Shaping a nanobody against a DUF2283 domain-containing protein

A surface that mixes hydrophobic and charged side chains poses a chemical problem: a binder must shield the former from water without burying the latter unpaired. The target here, a DUF2283 domain-containing protein, offers such a site, with methionine, leucine and valine on its strands and acidic and basic residues close by. All structures and changes in binding described here are predicted, not measured.

Target sequence: MATTKIENTLKEVYGLVSHFIKMPETKMWVDYDKEADVLYINFKRPQKATDSEMLENGVLLRYKETELVGITVLEASRGKRKENTCGKGIC

Starting nanobody: QLQLVESGGGLVQAGGSMRLSCAASRNVDNYLMGWHRQAPGKQRELVAHILETFTSYADSVKGRFTISRDNTKNTVYLQMNSLKVEDTAVYYCAARPWDYLESYWGQGTQVTVSS

Folding the sequences together gives this model.
């Protein structure tokens, strides 16, 4: 039997699969900075971003020219990103 | 390489105020800039950070601390008001570029709040 930590990890993975396969890229690098509560998602490595757009909900979009190459999510554990917690197939 | 130098720490009585400064050796307009602190025997924790116009604070300091920056001086500030003994720690300035290739840290400045 997997330990409780492993069981919880598997549950999280199961919840992520449908979302990952819908992403615009097939390779992603994800780093969660627990201390700062910031989630970094890179679609390219090296990213070589040239532009950014800070959304009011603490999400930074990073571009190379017009291509989205990364997303930075500040306050990642807080659920205040104009949430639709249900009604979009998440629940 | 980016260098960060903190200043402004010292001894202050509870209820008092203090302002920390973090001078960067070059432009940091597009970096996530932040203050972290580590009390003796505790894990280092986020105090506040700022990215572009977005600011964020640890719950323990909300309403008492304010992060700000002056991009013309490549400097980030932490205004600390209503200080408590529990705020005693070494305070570190941190900078993270948007690509997350490398985080930069200052050497830290001691803040001691006496009762």
């Amino acid at each position: 039997m997997a330990t409780t930590k492993i069981e919880n990890t598997l549950k999280e993975v199961y919840g992520l699969v449908s979302h990952f396969i819908k992403m615009p890229e097939t390779k992603m690098w994800v780093d969660y900075d627990k201390e700062a509560d910031v989630l970094y998602i890179n679609f390219k490595r090296p990213q070589k971003a040239t532009d950014s757009e800070m959304l009011e909900n603490g999400v930074l979009l990073r571009y190379k020219e017009t291509e989205l190459v990364g997303i930075t999510v500040l306050e990642a554990s807080r659920g205040k990103r104009k949430e639709n917690t249900c009604g979009k197939g998440i629940c | 390489q980016l260098q960060l130098v903190e200043s402004g720490g010292g001894l202050v009585q509870a209820g008092g105020s203090m302002r920390l400064s973090c001078a960067a050796s070059r432009n940091v307009d597009n970096y996530l800039m932040g203050w972290h602190r580590q009390a003796p025997g505790k894990q280092r924790e986020l105090v506040a950070h700022i990215l572009e116009t977005f600011t964020s604070y640890a719950d323990s300091v909300k309403g008492r601390f304010t992060i700000s920056r002056d991009n013309t001086k490549n400097t980030v500030y932490l205004q600390m008001n209503s200080l408590k003994v529990e705020d005693t720690a070494v305070y570190y300035c941190a900078a993270r570029p948007w690509d997350y290739l490398e985080s930069y840290w200052g050497q830290g400045t001691q803040v001691t709040v006496s009762s």

Numbering runs sequentially along each chain and follows no antibody scheme. At the start, binder Leu51 and Phe54 in CDR2 cover the patch around target Met54 and Leu74, while binder Arg44 in the framework and Arg96 in CDR3 pair with target Glu35 and Asp33, respectively. Each variant is compared with the working design, the best so far.

The predicted consequence of Asp99Gln is preserved binding. This CDR3 residue keeps its contact with target Gln47 and now also reaches Arg62, while binder Glu52 leaves target Met54. The rearrangement brings no net advantage, and Asp99 stays.

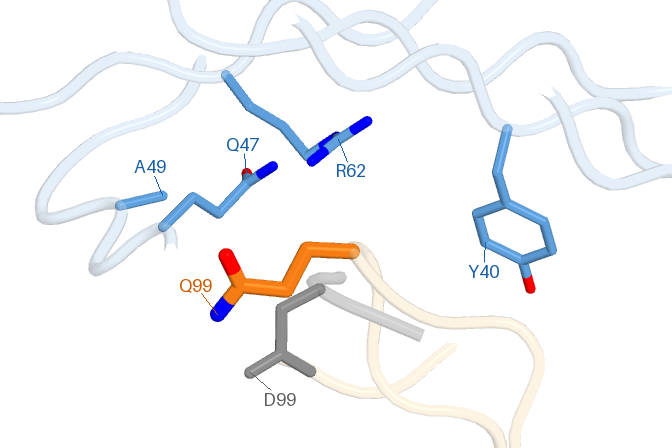
Asp99Gln, with the old side chain in gray, the new one in orange, and target Tyr40, Gln47, Ala49 and Arg62 in blue. Throughout, dashed lines are the polar contacts of just the one model drawn; the text goes by what most predictions agree on, which may be fewer bonds.

Phe54Arg versus the working design is computed to be equivalent. The ring lies against target Met54, Asn57, Gly58, Leu74 and Glu75. Arginine retains Met54 and Leu74 and hydrogen-bonds to the backbone of target Glu56, which may offset the lost packing. Phe54 stays.

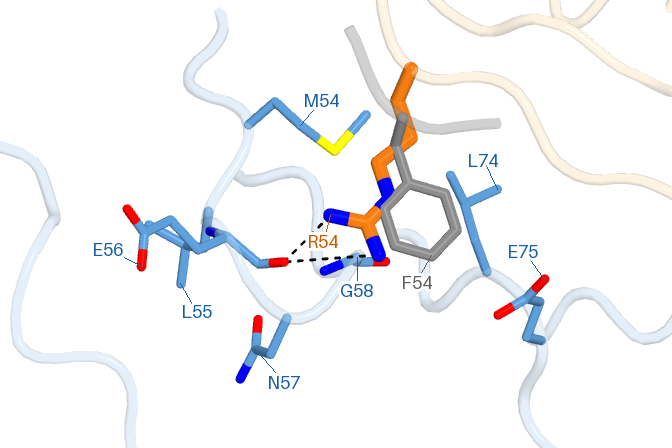
Phe54Arg beside target Met54, Glu56, Leu74 and Glu75.

Against the target, the Tyr100Leu form is expected to perform on a par with the working design. The CDR3 tyrosine rests on target Asp31 and Tyr40, whereas leucine finds no lasting partner. A new salt bridge from binder Arg96 to target Asp31 may compensate. The substitution is not kept.

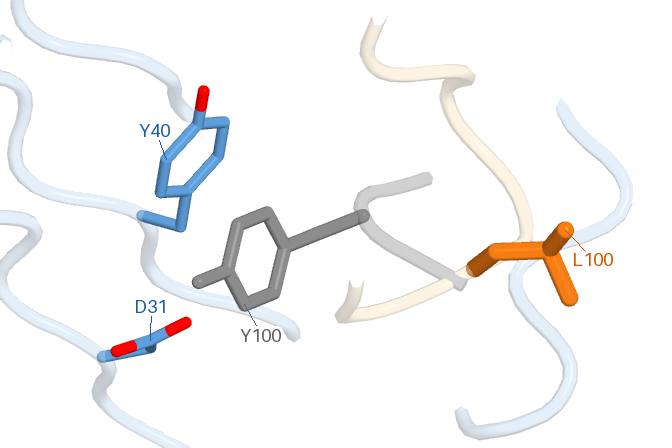
Tyr100Leu near target Asp31 and Tyr40.

Following Trp98Thr, the complex shows improved predicted binding. Tryptophan presses against target Ala49 and Arg62, while threonine only grazes target Tyr40, Leu60, Arg62 and Thr72. The contacts do not explain the gain, though a smaller residue may let CDR3 settle more easily. Thr98 enters the working design.

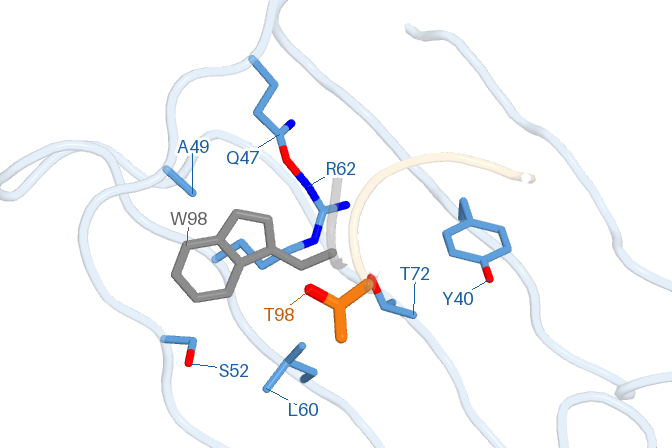
Trp98Thr among target Tyr40, Ala49, Leu60, Arg62 and Thr72.

The modelled consequence of Leu51Gly is greatly weakened binding. Leucine fits among target Met54, Leu60 and Leu74, and with glycine the binder cannot be placed reliably. Removing the side chain probably leaves this hydrophobic patch uncovered, and Leu51 is retained.

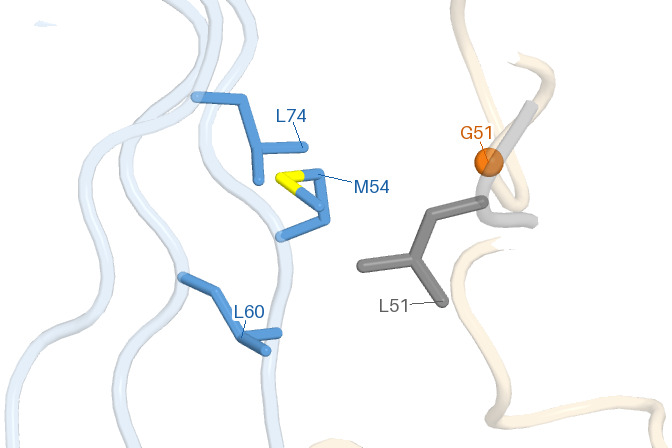
Leu51Gly facing target Met54, Leu60 and Leu74.

Compared with the working design, Ser56Gly is predicted to be equivalent. The CDR2 serine hydrogen-bonds to target Glu75, which glycine merely brushes. The bond may be worth little because water can replace it. Ser56 remains.

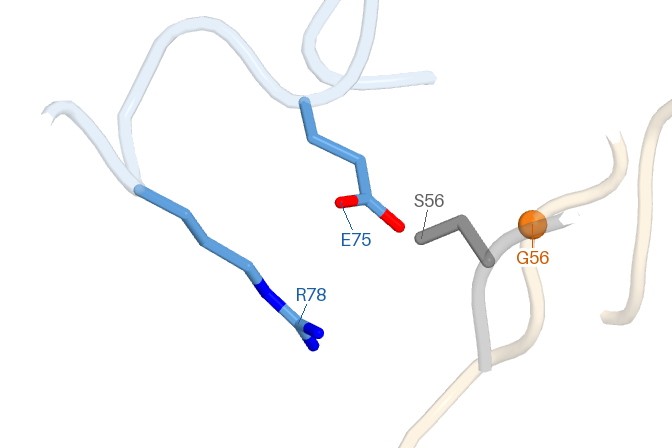
Ser56Gly near target Glu75 and Arg78.

The Phe54Leu form is computed to perform worse than the working design. Leucine preserves the ring's contacts with target Met54, Gly58 and Leu74 but no longer reaches Glu75. Since arginine is tolerated, reach may matter here more than hydrophobicity alone. Phe54 is kept.

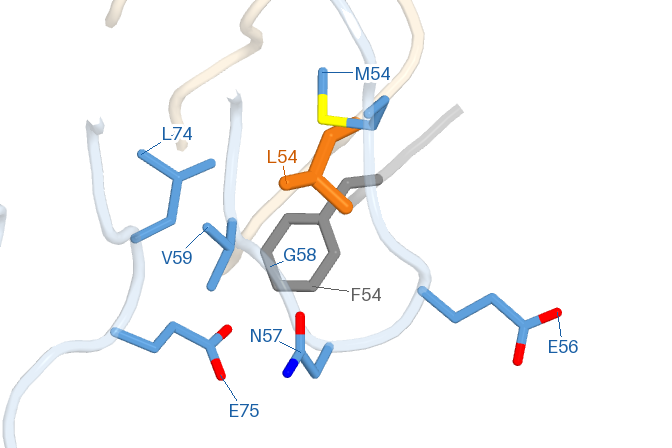
Phe54Leu beside target Met54, Gly58, Leu74 and Glu75.

Following Arg96Tyr, the modelled complex shows severely impaired binding. The salt bridge to target Asp33 gives way to packing against target Ala36, and binder His36 and Ser56 lose their hydrogen bonds to target Glu35 and Glu75, respectively. This acidic stretch of the target appears to need a positive partner, and the tyrosine is dropped.

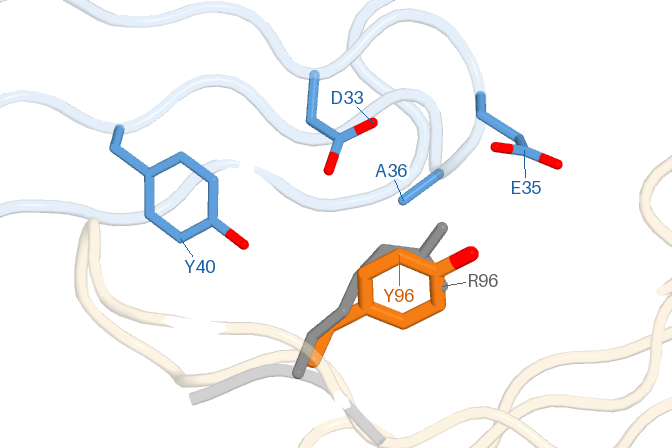
Arg96Tyr near target Asp33, Glu35, Ala36 and Tyr40.

The expected consequence of Tyr57Val is preserved binding. This CDR2 tyrosine only skims target Arg78, and valine makes no persistent contact, suggesting a peripheral position. Elsewhere, target Glu35 trades contacts with binder His36 and Arg44 for contacts with binder Leu46. Tyr57 stays.

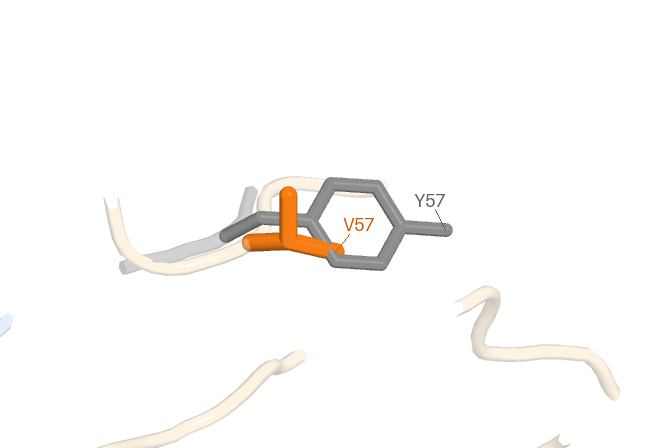
Tyr57Val, with the old binder laid onto the new pose and no target residue close enough to draw.

His49Lys versus the working design comes out weaker in the prediction. The CDR2 histidine lightly touches target Ala36 and Val38; lysine hydrogen-bonds to the backbone of the first and leans on the second, while binder Ser56 loses its bond to target Glu75. A charge beside these nonpolar residues may cost more than the new bond repays. His49 stays.

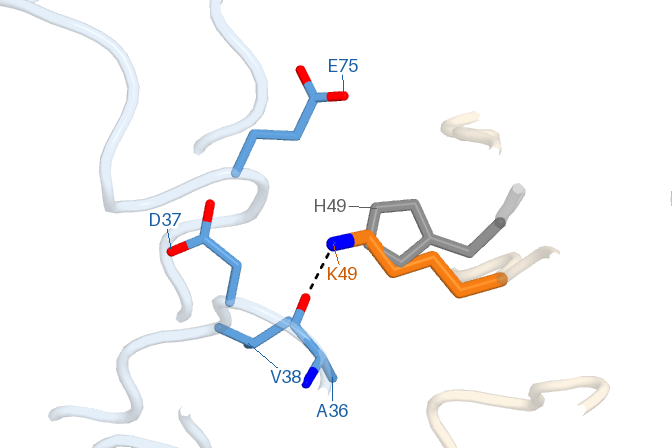
His49Lys beside target Ala36, Asp37, Val38 and Glu75.

Against the target, the Arg96Lys form is predicted to perform better than the working design. Both residues form the salt bridge to target Asp33, but with lysine, binder Tyr100 also meets Asp33 and binder Leu101 meets target Pro46. The slimmer cation may give CDR3 room to pack while conserving the charge that tyrosine lacks. Lys96 is carried forward with Thr98.

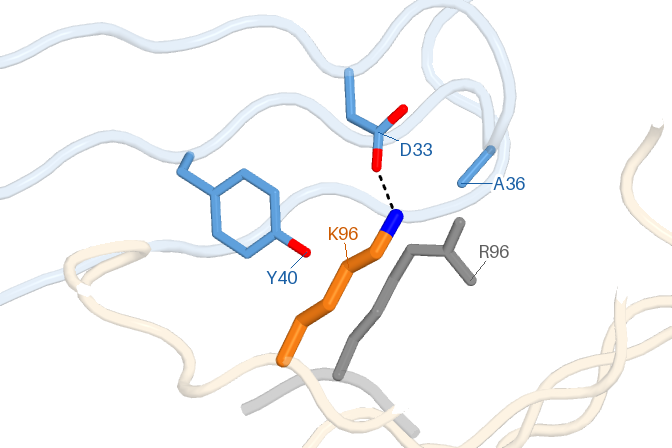
Arg96Lys near target Asp33, Ala36 and Tyr40.

Following Tyr100Thr, computed binding is impaired. Tyrosine now contacts target Asp31, Asp33 and Tyr40, and its backbone hydrogen-bonds to target Arg45; threonine keeps only a glancing touch on Tyr40. Leucine's earlier tie hints that bulk helps, although that variant has different CDR3 neighbors. Tyr100 is retained.

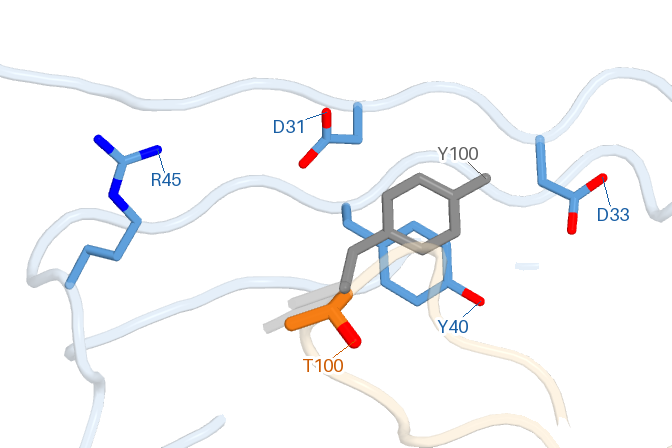
Tyr100Thr among target Asp31, Asp33, Tyr40 and Arg45.

The predicted consequence of His49Lys, now alongside Lys96, is greatly weakened binding. Packing against target Ala36 becomes a hydrogen bond to its backbone, and losses elsewhere include the salt bridge from binder Asp59 to target Arg78. Lysine is disfavored in both settings, perhaps because it disturbs other contacts, and His49 remains.

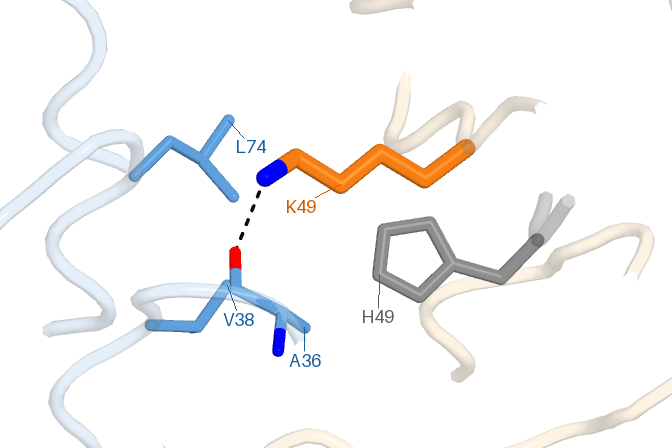
His49Lys beside target Ala36, Val38 and Leu74.

Set against the working design, Phe54Val is modelled as weaker. Valine holds target Met54 and Leu74 but gives up Asn57, Gly58 and Glu75. Like leucine, it seems too short to span the patch and its rim, so Phe54 stays.

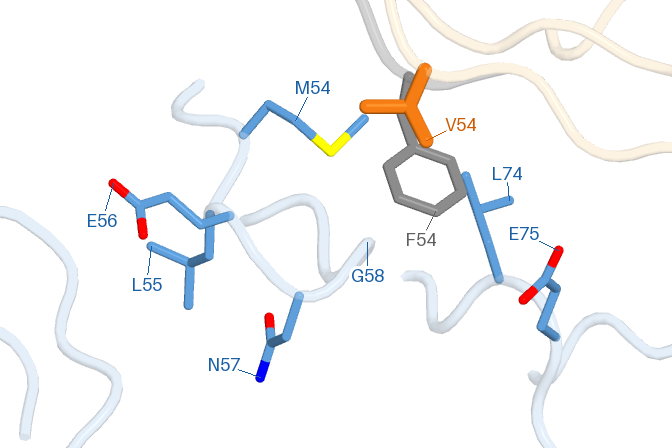
Phe54Val near target Met54, Asn57, Gly58, Leu74 and Glu75.

The Pro97Asp form is expected to perform better than the working design. Proline scarcely reaches target Tyr40 and aspartate has no stable target partner, so the effect is probably indirect, perhaps through a freer CDR3 backbone. Binder Asn30 gains a hydrogen bond to the backbone of target Ala49, binder His49 shifts from target Ala36 to Val38, and binder Leu51 exchanges target Met54 for Arg62. Asp97 joins the working design.

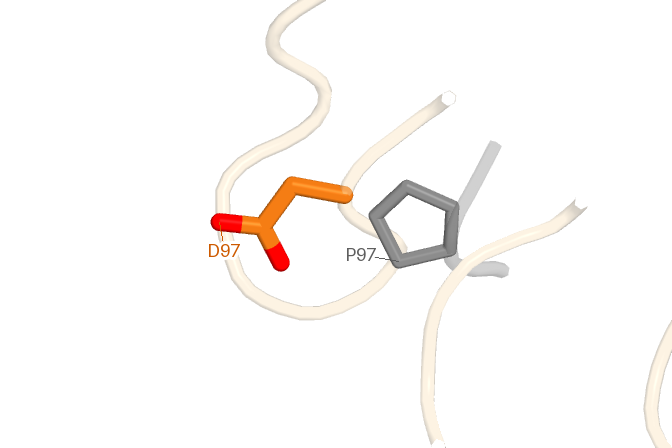
Pro97Asp, with no target residue close enough to draw.

Following Leu51Glu, predicted binding is severely impaired. Leucine's packing against target Leu60 and Arg62 is replaced by a salt bridge to Arg62, and binder Leu32 and His49 both leave target Val38. Together with the glycine result, this suggests a need for nonpolar bulk that an ion pair cannot meet. Leu51 is kept.

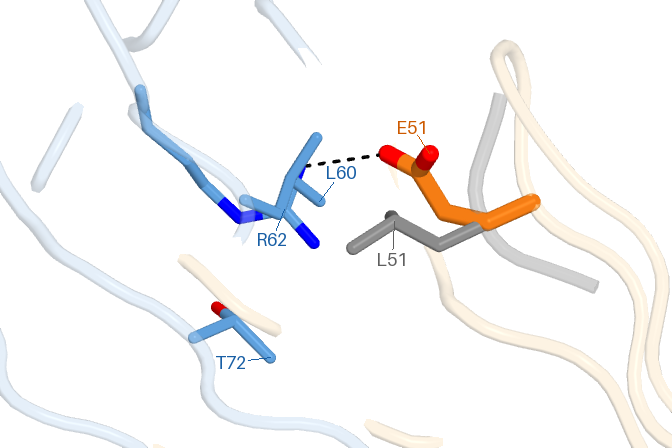
Leu51Glu facing target Leu60, Arg62 and Thr72.

The computed consequence of Ser56Gly in the current working design is preserved binding. Contact with target Glu75 disappears, hydrogen bond included, which again suggests that it contributes little. Ser56 stays.

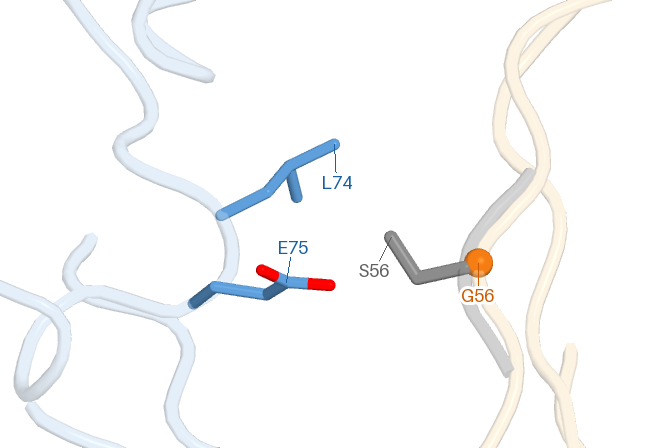
Ser56Gly near target Leu74 and Glu75.

The best design of the series is Arg96Lys/Pro97Asp/Trp98Thr. It is predicted to bind far better than the start, with a confidently modelled interface.

Final sequence: QLQLVESGGGLVQAGGSMRLSCAASRNVDNYLMGWHRQAPGKQRELVAHILETFTSYADSVKGRFTISRDNTKNTVYLQMNSLKVEDTAVYYCAAKDTDYLESYWGQGTQVTVSS

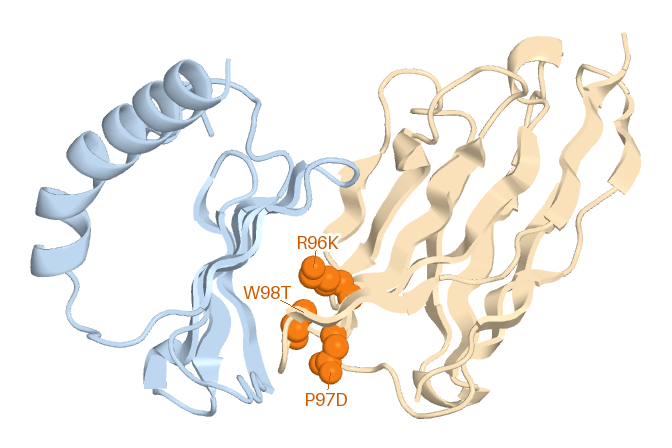
The whole final complex, with the target in pale blue, the binder in pale orange and the side chains that differ from the start as orange spheres.

The predictions favor a binder that covers the target's hydrophobic strands with CDR2. Binder position 51 needs a nonpolar side chain such as leucine, and position 54 needs reach, which phenylalanine or arginine supplies. In CDR3 they favor a cation at 96, preferably lysine, which in the final model pairs with target Asp31 in place of Asp33. They also prefer aspartate to proline at 97, threonine to tryptophan at 98, and tyrosine to threonine at 100. Framework salt bridges to target Glu35 and Arg78 are present in the final model, though no variant tests them directly, and binder positions 56 and 57 appear tolerant.

The choices to avoid in the binder, by these predictions, are above all glycine or glutamate at 51, tyrosine at 96 and lysine at 49, followed by shorter aliphatic residues at 54 and threonine at 100. On this surface, a new hydrogen bond or salt bridge is not expected to help if it comes at the expense of the surrounding packing.